# Side-chain replacements in a minibinder against phosphohistidine phosphatase

The surface covered by the binder on this Actinomycetes phosphohistidine phosphatase comprised an arginine-rich patch, a neighbouring loop, and helices bearing both acidic and hydrophobic side chains. All structures and effects on binding were computed, so they are plausible estimates rather than measurements.

Target sequence: MRDRQRRLVTVRHAKSDRTAEVADHDRPLAARGRREAPSAGRWLREHEGPVDLVRCSTAVRARETGELLLPELAAAARVEHEPRLYGADIGELLALVRELPDEDRTVLLIAHNPGLEELVTLLTGTSVELKTSGIAVLSAPGGWSDADAGWASLESHVTPRPSETS

Starting 67-residue binder: MVKMTYAIRLKFRIKAMIRRGDSGGLRALVEEQRDYLRAQRDRPDIDPDARFYYELRLRRAEERLRQ

Computed backbone of the complex, before any changes:
């Protein structure tokens, strides 16, 4: 029986359309965000590999980020949309992490700032600036239910962007 | 041992007081949290995601203080 390291991948949704005249939950991605979101998926494919579960906020901008990111992953992942991720604070995010199924070794959260930055800071002790489509990868030797301050190490912090075209 | 932002530490202090049943000073900490949240929401260049987050949390803090 192999050691069951847990990997928590956090992705801040891609850039949203600030000019849309809709409820905040329904704000879509901006054109730039649609161009950038696939790069997050490609980065994960190349550097992280398979993801067992994607837990995605119900906000339109988060769901659209997932729709653009997921086809780029190394393998199909189980996707669950979670309304509690929308506008979640540190306490709500920590509870959600602690609830994750033991069998899911690598979990991707697609959610929002500042909650995601606070979660990364709490779990790793390292402050990061998580830009739109930005990724922080955390690894922990313990189970999800053990998540608390200092539970994880920050393995990667990147902001993937499309390659420039000529 | 771990670095925590002011906001995280404040949230943690409030949670700890509630967990141990210590109501002395809890209102003052929630007032401090409200003031922080209001200051963050009112930053001039605030990202819309952050403004929504702080607005939501500010409303909750204000509701708690109105009990």
């Amino acid at each position: 029986m192999r050691d069951r390291q847990r990997r928590l991948v956090t992705v801040r949704h891609a850039k949203s359309d600030r000019t849309a005249e809709v409820a905040d939950h329904d704000r879509p991605l901006a054109a730039r965000g649609r161009r950038e979101a696939p790069s997050a998926g490609r980065w994960l494919r190349e550097h992280e590999g398979p993801v067992d579960l994607v837990r995605c906020s119900t906000a339109v901008r988060a769901r659209e980020t997932g729709e653009l990111l997921l086809p780029e992953l190394a393998a199909a992942a189980r996707v669950e949309h979670e309304p509690r991720l929308y506008g979640a604070d540190i306490g709500e995010l920590l509870a959600l992490v602690r609830e994750l199924p033991d069998e899911d070794r690598t979990v991707l959260l697609i959610a929002h700032n500042p909650g995601l930055e606070e979660l990364v800071t709490l779990l790793t002790g390292t402050s990061v600036e998580l830009k739109t489509s930005g990724i922080a990868v955390l690894s922990a030797p313990g189970g999800w239910s053990d998540a608390d301050a200092g539970w994880a190490s920050l393995e990667s912090h990147v902001t993937p962007r499309p390659s420039e075209t000529s | 041992m771990v670095k925590m932002t002011y906001a995280i530490r404040l949230k943690f202090r409030i949670k700890a007081m509630i967990r141990r049943g210590d109501s002395g000073g809890l209102r003052a900490l929630v007032e401090e949290q409200r003031d922080y949240l209001r200051a963050q929401r009112d930053r001039p260049d605030i990202d819309p995601d952050a403004r929504f987050y702080y607005e939501l949390r500010l409303r909750r803090a204000e509701e708690r203080l109105r009990q």

Binder Asp47 and Asp49 faced the arginines, helix 3 ran along the target loop from Tyr86 to Asp89, and helix 1 reached target Ile90 and Leu122. Each candidate was made from, and compared with, the best design so far, termed the parent.

## I8V

The predicted outcome of I8V was improved engagement of the target. In helix 1, Ile8 had rested against target Leu122, whereas valine met Ile90 and Glu118. Binder Met4 and Phe12 gained contact with Leu122, and Phe12 also with Ile90, suggesting that the smaller side chain let its neighbours settle. Val8 was retained.

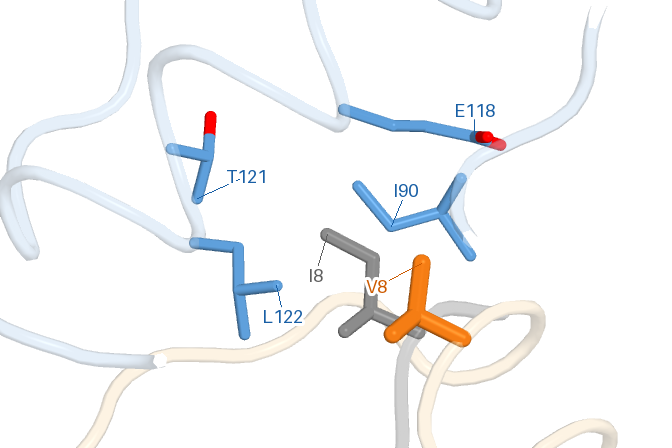
I8V beside target Ile90, Glu118 and Leu122, with the old side chain gray, the new one orange and target residues blue. Dashes in these pictures mark polar contacts in a single prediction; the text goes by what most predictions agree on, which may be fewer bonds.

## T5E

The binder with T5E was predicted to underperform the parent by a wide margin. Thr5 in helix 1 had grazed target Glu118, and glutamate only brushed Thr121 and Ser127. The binder shifted, and its Val2, Lys3 and Phe12 lost contacts. The faint contacts at position 5 did not explain so large a loss.

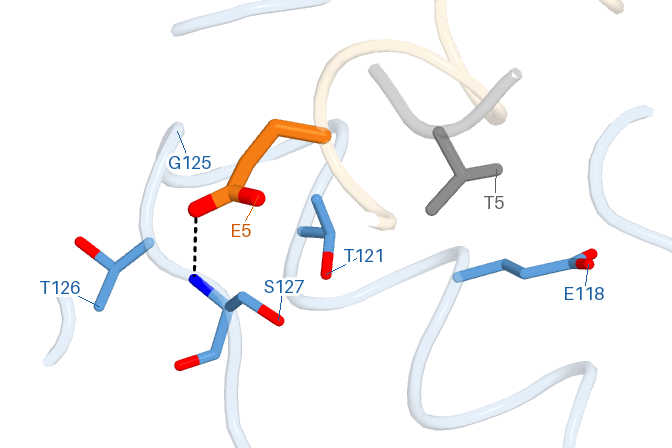
T5E near target Glu118, Thr121 and Ser127.

## V8R + F12L + Y54F

When V8R + F12L + Y54F was introduced, computed binding fell sharply. Binder Val8 and Phe12 had covered target Ile90, and binder Tyr54 had touched target Pro114, but this candidate could not be placed reliably. Burying arginine near hydrophobic residues may have been costly, although no replacement was isolated.

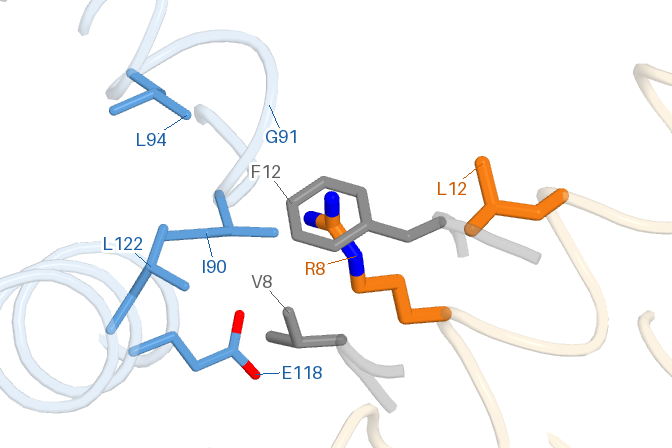
V8R and F12L with target Ile90, Glu118 and Leu122.

## R57H

The expected effect of R57H was much stronger binding. In helix 3, histidine preserved the hydrogen bond to the target Gly87 backbone and the packing against Asp89, while giving up arginine's salt bridges to Asp89 and Glu92. Binder Leu56 now reached Gly87, although binder Tyr53 lost its hydrogen bond to target Glu118. A compact polar ring may have fitted this loop better than a long, flexible cation. His57 was carried forward.

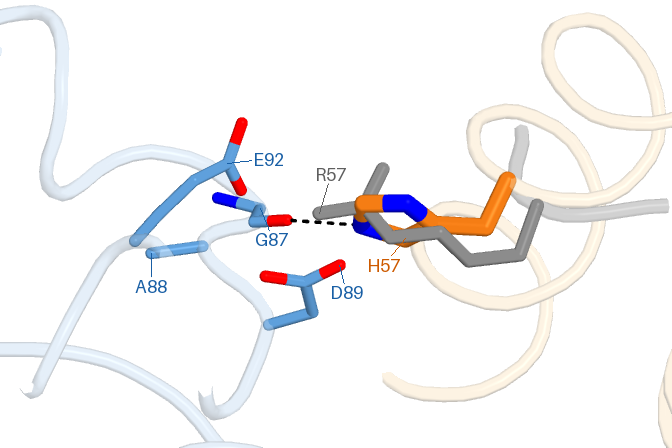
R57H against target Gly87, Asp89 and Glu92.

## D47L

With D47L in place, the binder was modelled to bind far worse. Asp47, in the loop before helix 3, had formed salt bridges with target Arg12 and Arg18. Leucine cannot pair with these charges, which probably explained why no dependable binding mode emerged.

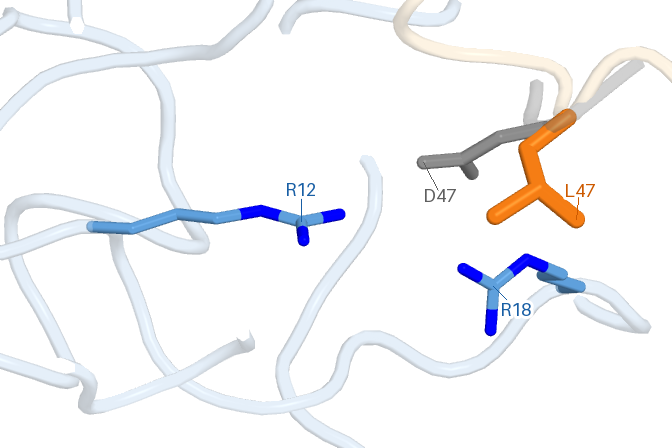
D47L with target Arg12 and Arg18.

## R60K

R60K came out about level with the parent in the prediction. Either side chain formed a salt bridge from helix 3 to target Glu92, so the two cations appeared interchangeable. The parent kept Arg60.

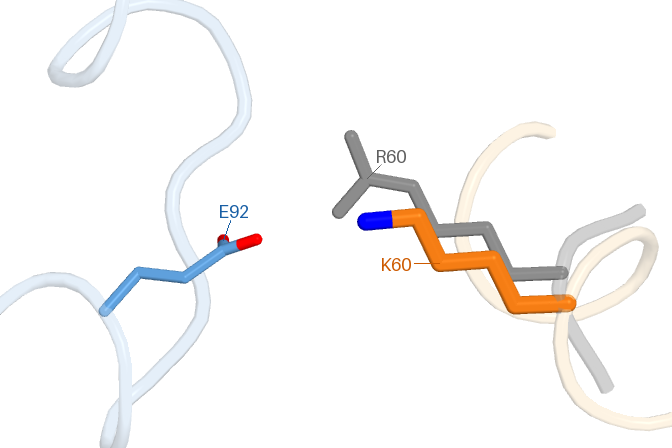
R60K opposite target Glu92.

## K11Y + R20A

For K11Y + R20A, the computed outcome was an improvement. Binder Lys11 had paired with target Asp89, whereas tyrosine lay against Ile90 and Gly91, a surface plausibly suited to a flat ring. Position 20, also in helix 1, had no persistent target contact before or after. Tyr11 was thus the likelier contributor, but it was not examined alone. Both replacements entered the parent.

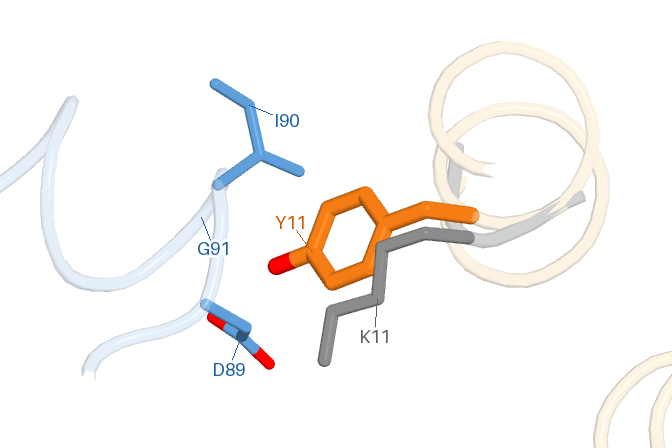
K11Y beside target Asp89, Ile90 and Gly91.

## V2T

The candidate carrying V2T roughly matched the parent in predicted binding and was not retained. In the binder's N-terminal loop, valine had only skimmed target Gly125, and threonine found no lasting partner, so little seemed to be at stake.

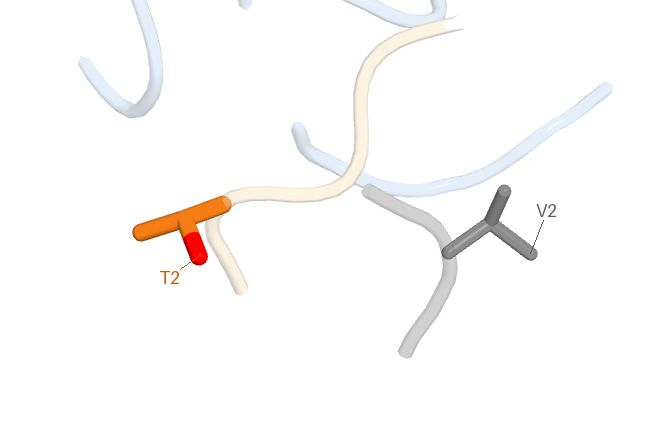
V2T, with the old binder superposed on the new pose and no target residue near enough to draw.

## T5E

When T5E was made in the updated parent, modelled binding stayed about the same. Glutamate again brushed target Thr121 and Ser127, replacing faint contacts with Glu118 and Thr121. Binder Met4 moved from target Leu122 to Glu117 and Glu118. The contrast with the earlier loss suggested that the effect depended on the rest of the binder. The parent was unchanged.

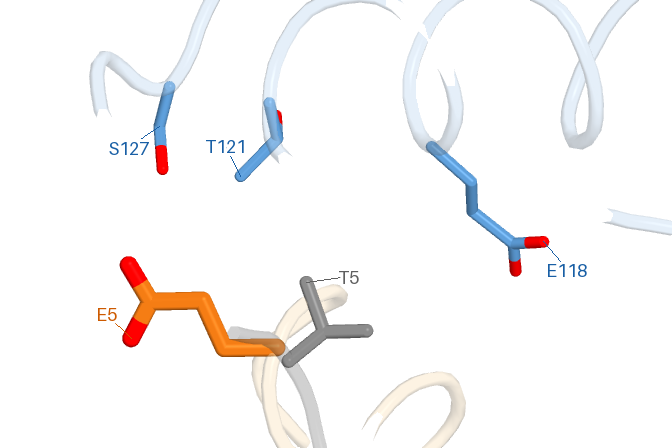
T5E with target Glu118, Thr121 and Ser127.

## T5R + A7V

The predicted effect of T5R + A7V was weaker binding. Both helix 1 positions had been marginal contacts. Arg5 now hydrogen-bonded to the target Gly125 backbone, and Val7 pressed against target Glu118. However, binder Val8 left target Ile90 and Glu118 for Leu122, which binder Met4 released. The new contacts may not have repaid this rearrangement.

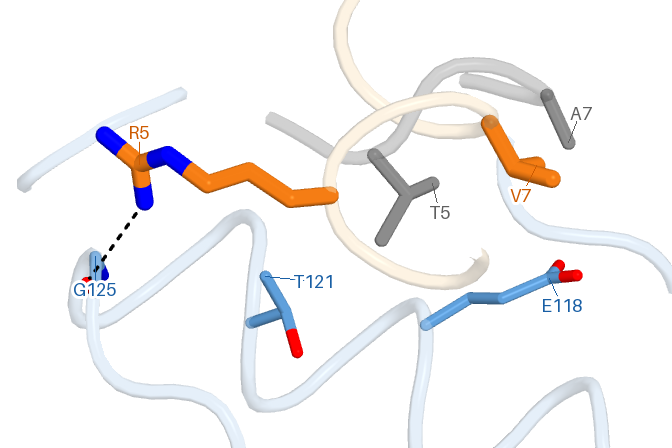
T5R + A7V near target Glu118, Thr121 and Gly125.

## H57R

With the reversion H57R, the binder was expected to bind worse. Arginine kept the hydrogen bond to target Gly87 and recovered its salt bridges with Asp89 and Glu92. This supported the inference that fit against the loop mattered more here than charge pairing.

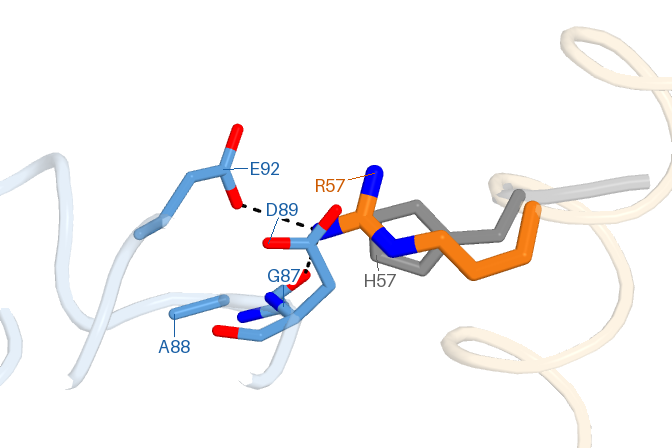
H57R beside target Gly87, Asp89 and Glu92.

## V8E + H57V

V8E + H57V fell far behind the parent in the prediction, with no reliable placement on the target. Glutamate put a negative charge where binder Val8 had touched target Ile90 and Glu118, while valine lacked the polar ring with which binder His57 had engaged target Gly87. Either change could have been responsible.

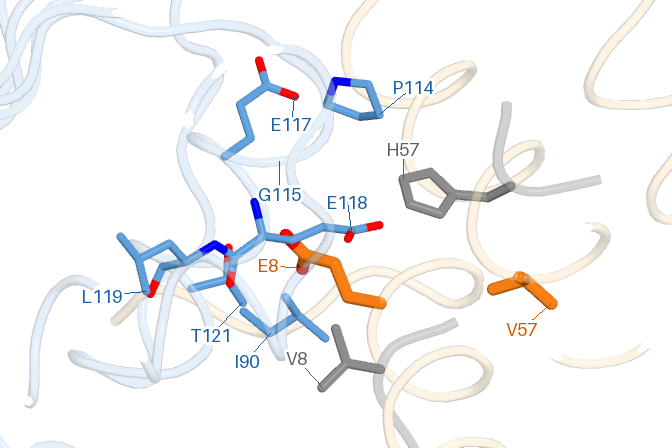
V8E + H57V superposed on the earlier design's pose, with target Ile90, Pro114 and Glu118.

## Y11R + P48E + D49H

The modelled outcome of Y11R + P48E + D49H was a large loss. Binder Arg11 stayed on target Ile90 and paired with Asp89, while binder Glu48 scarcely reached target Arg18, against which proline had packed. Binder His49 hydrogen-bonded to target Arg61 but lacked aspartate's salt bridge to it and its contacts with His13. The pose shifted, and binder Asp47 parted from target Arg12. Disruption at the basic patch was a plausible cause, though the replacements were not separated.

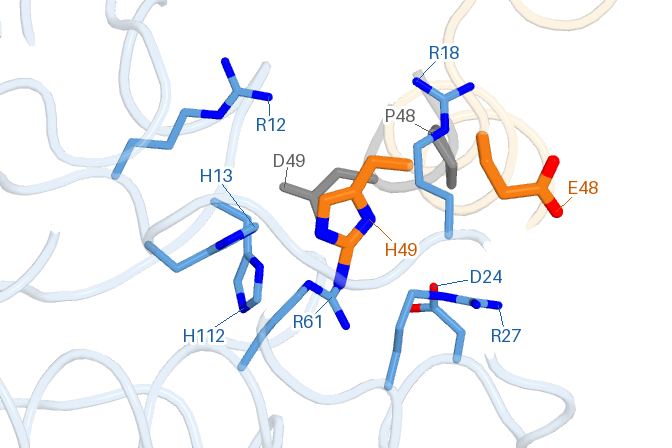
D49H and P48E among target Arg12, His13, Arg18 and Arg61.

## P48W

The binder with P48W was computed to perform about as well as the parent. At the start of helix 3, tryptophan kept proline's contact with target Arg18 and added Arg27, while binder Asp49 switched its hydrogen bond from target His13 to Ser16. The extra bulk seemed tolerated without benefit, and Pro48 stayed.

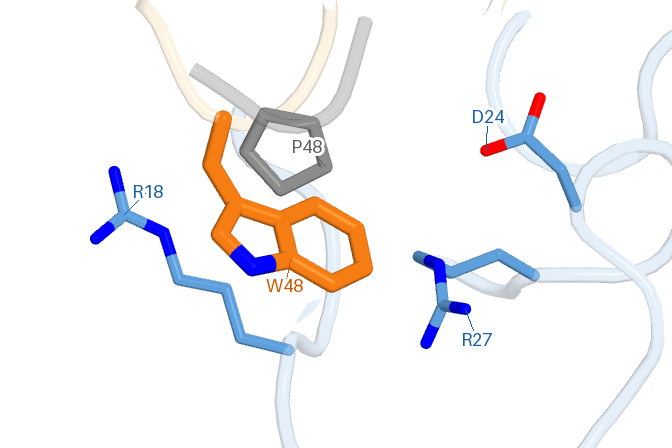
P48W with target Arg18, Asp24 and Arg27.

## V8A + F52L + H57Y

On introducing V8A + F52L + H57Y, predicted binding dropped steeply. Binder Ala8 lost target Glu118 and hardly reached Ile90, and Leu52 in helix 3 kept target Asp24 but lost Tyr86. Binder Tyr57 extended its hydrogen bonding beyond target Gly87 to Ala88, Asp89 and Glu92. Lost packing may have outweighed those bonds, or tyrosine may itself have fitted poorly.

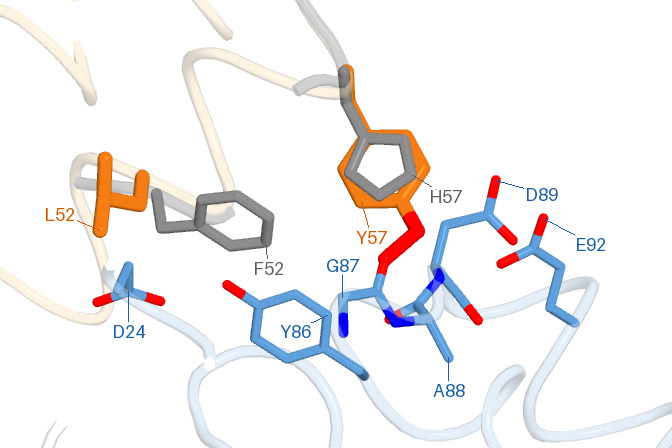
H57Y and F52L with target Asp24, Tyr86, Gly87, Asp89 and Glu92.

## D49L

The expected effect of D49L was much weaker binding. Binder Asp49 had hydrogen-bonded to target His13 and paired with Arg61, and with leucine no trustworthy complex was obtained. As at position 47, the basic patch appeared to require a carboxylate.

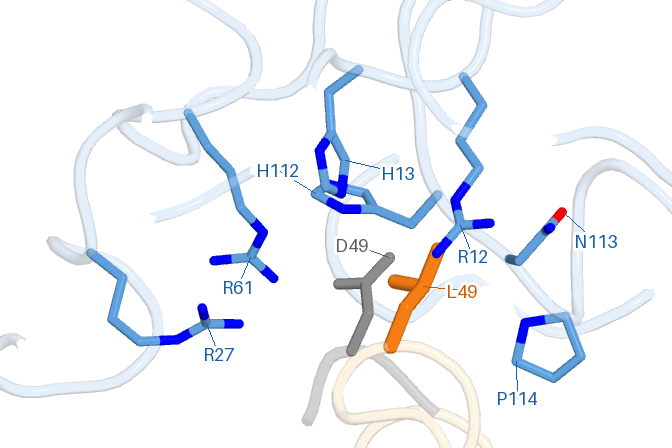
D49L superposed on the earlier design's pose, near target His13, Arg27 and Arg61.

## V2T + M4Q + T5E

With V2T + M4Q + T5E in place, the binder was predicted to bind better, and it became the parent. Binder Met4 had rested on target Leu122; glutamine instead hydrogen-bonded to Glu117 and the Val128 backbone and lay against Thr121. Binder positions 2 and 5, previously peripheral, both engaged target Ser127, and binder Val8 moved onto target Thr121 and Leu122. V2T and T5E had each been neutral in the same parent, so the gain probably involved Gln4, alone or in cooperation with them.

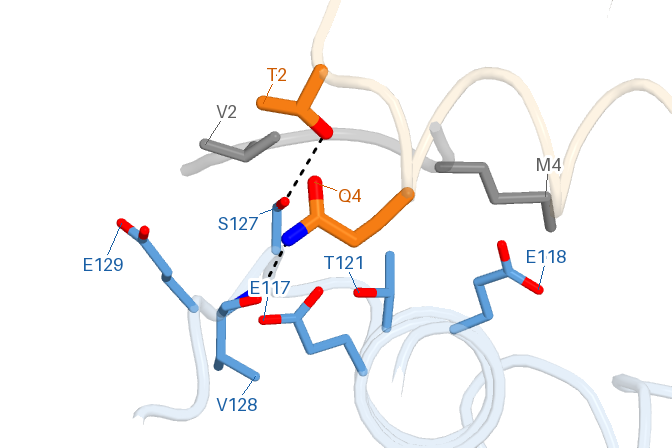
M4Q and V2T near target Glu117, Ser127 and Val128, with the old binder superposed on the new pose.

## E5L + V8I + H57D

E5L + V8I + H57D came out behind the parent in computed binding. Binder position 5 moved from target Ser127 to Thr121, and binder Ile8 added contact with target Glu118. Binder Asp57 lost histidine's hold on the target loop, perhaps repelled by Asp89 and Glu92, and binder Gln4 lost its hydrogen bond to target Glu117. No single replacement could be blamed.

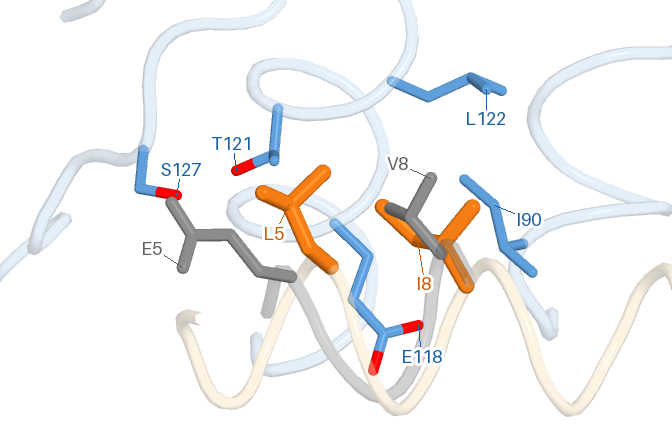
V8I and E5L with target Glu118, Thr121, Leu122 and Ser127.

## Final design and preferences of the target

The best design was the V2T + M4Q + T5E candidate, which had inherited I8V, K11Y, R20A and R57H. It was predicted to bind far better than the starting binder, with a confidently modelled interface.

Final sequence: MTKQEYAVRLYFRIKAMIRAGDSGGLRALVEEQRDYLRAQRDRPDIDPDARFYYELHLRRAEERLRQ

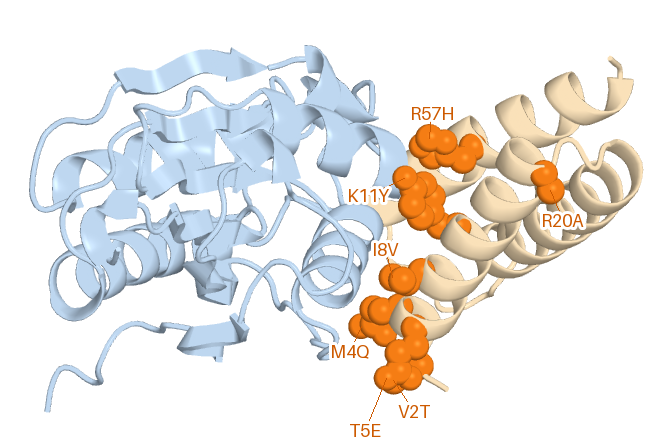
The final complex, with the target pale blue, the binder pale orange and side chains that differ from the start as orange spheres.

The predictions favored aspartates at binder positions 47 and 49, facing target Arg12, Arg18, Arg27 and Arg61. Along helix 3, they preferred histidine to arginine at 57 and accepted either arginine or lysine at 60, opposite target Glu92. The binder aromatics Phe52, Tyr53 and Tyr54 covered the target loop and Pro114, although none was varied alone.

In helix 1, the predictions favored valine at 8 and, on evidence from combined replacements, tyrosine at 11 over target Ile90 and a polar N-terminal segment facing target Glu117, Ser127 and Val128. They argued most clearly against replacing either aspartate with leucine. Charged residues or alanine at 8, and valine, tyrosine or aspartate at 57, also warranted caution, but appeared only in combinations. Additional salt bridges or hydrogen bonds did not by themselves ensure stronger predicted binding.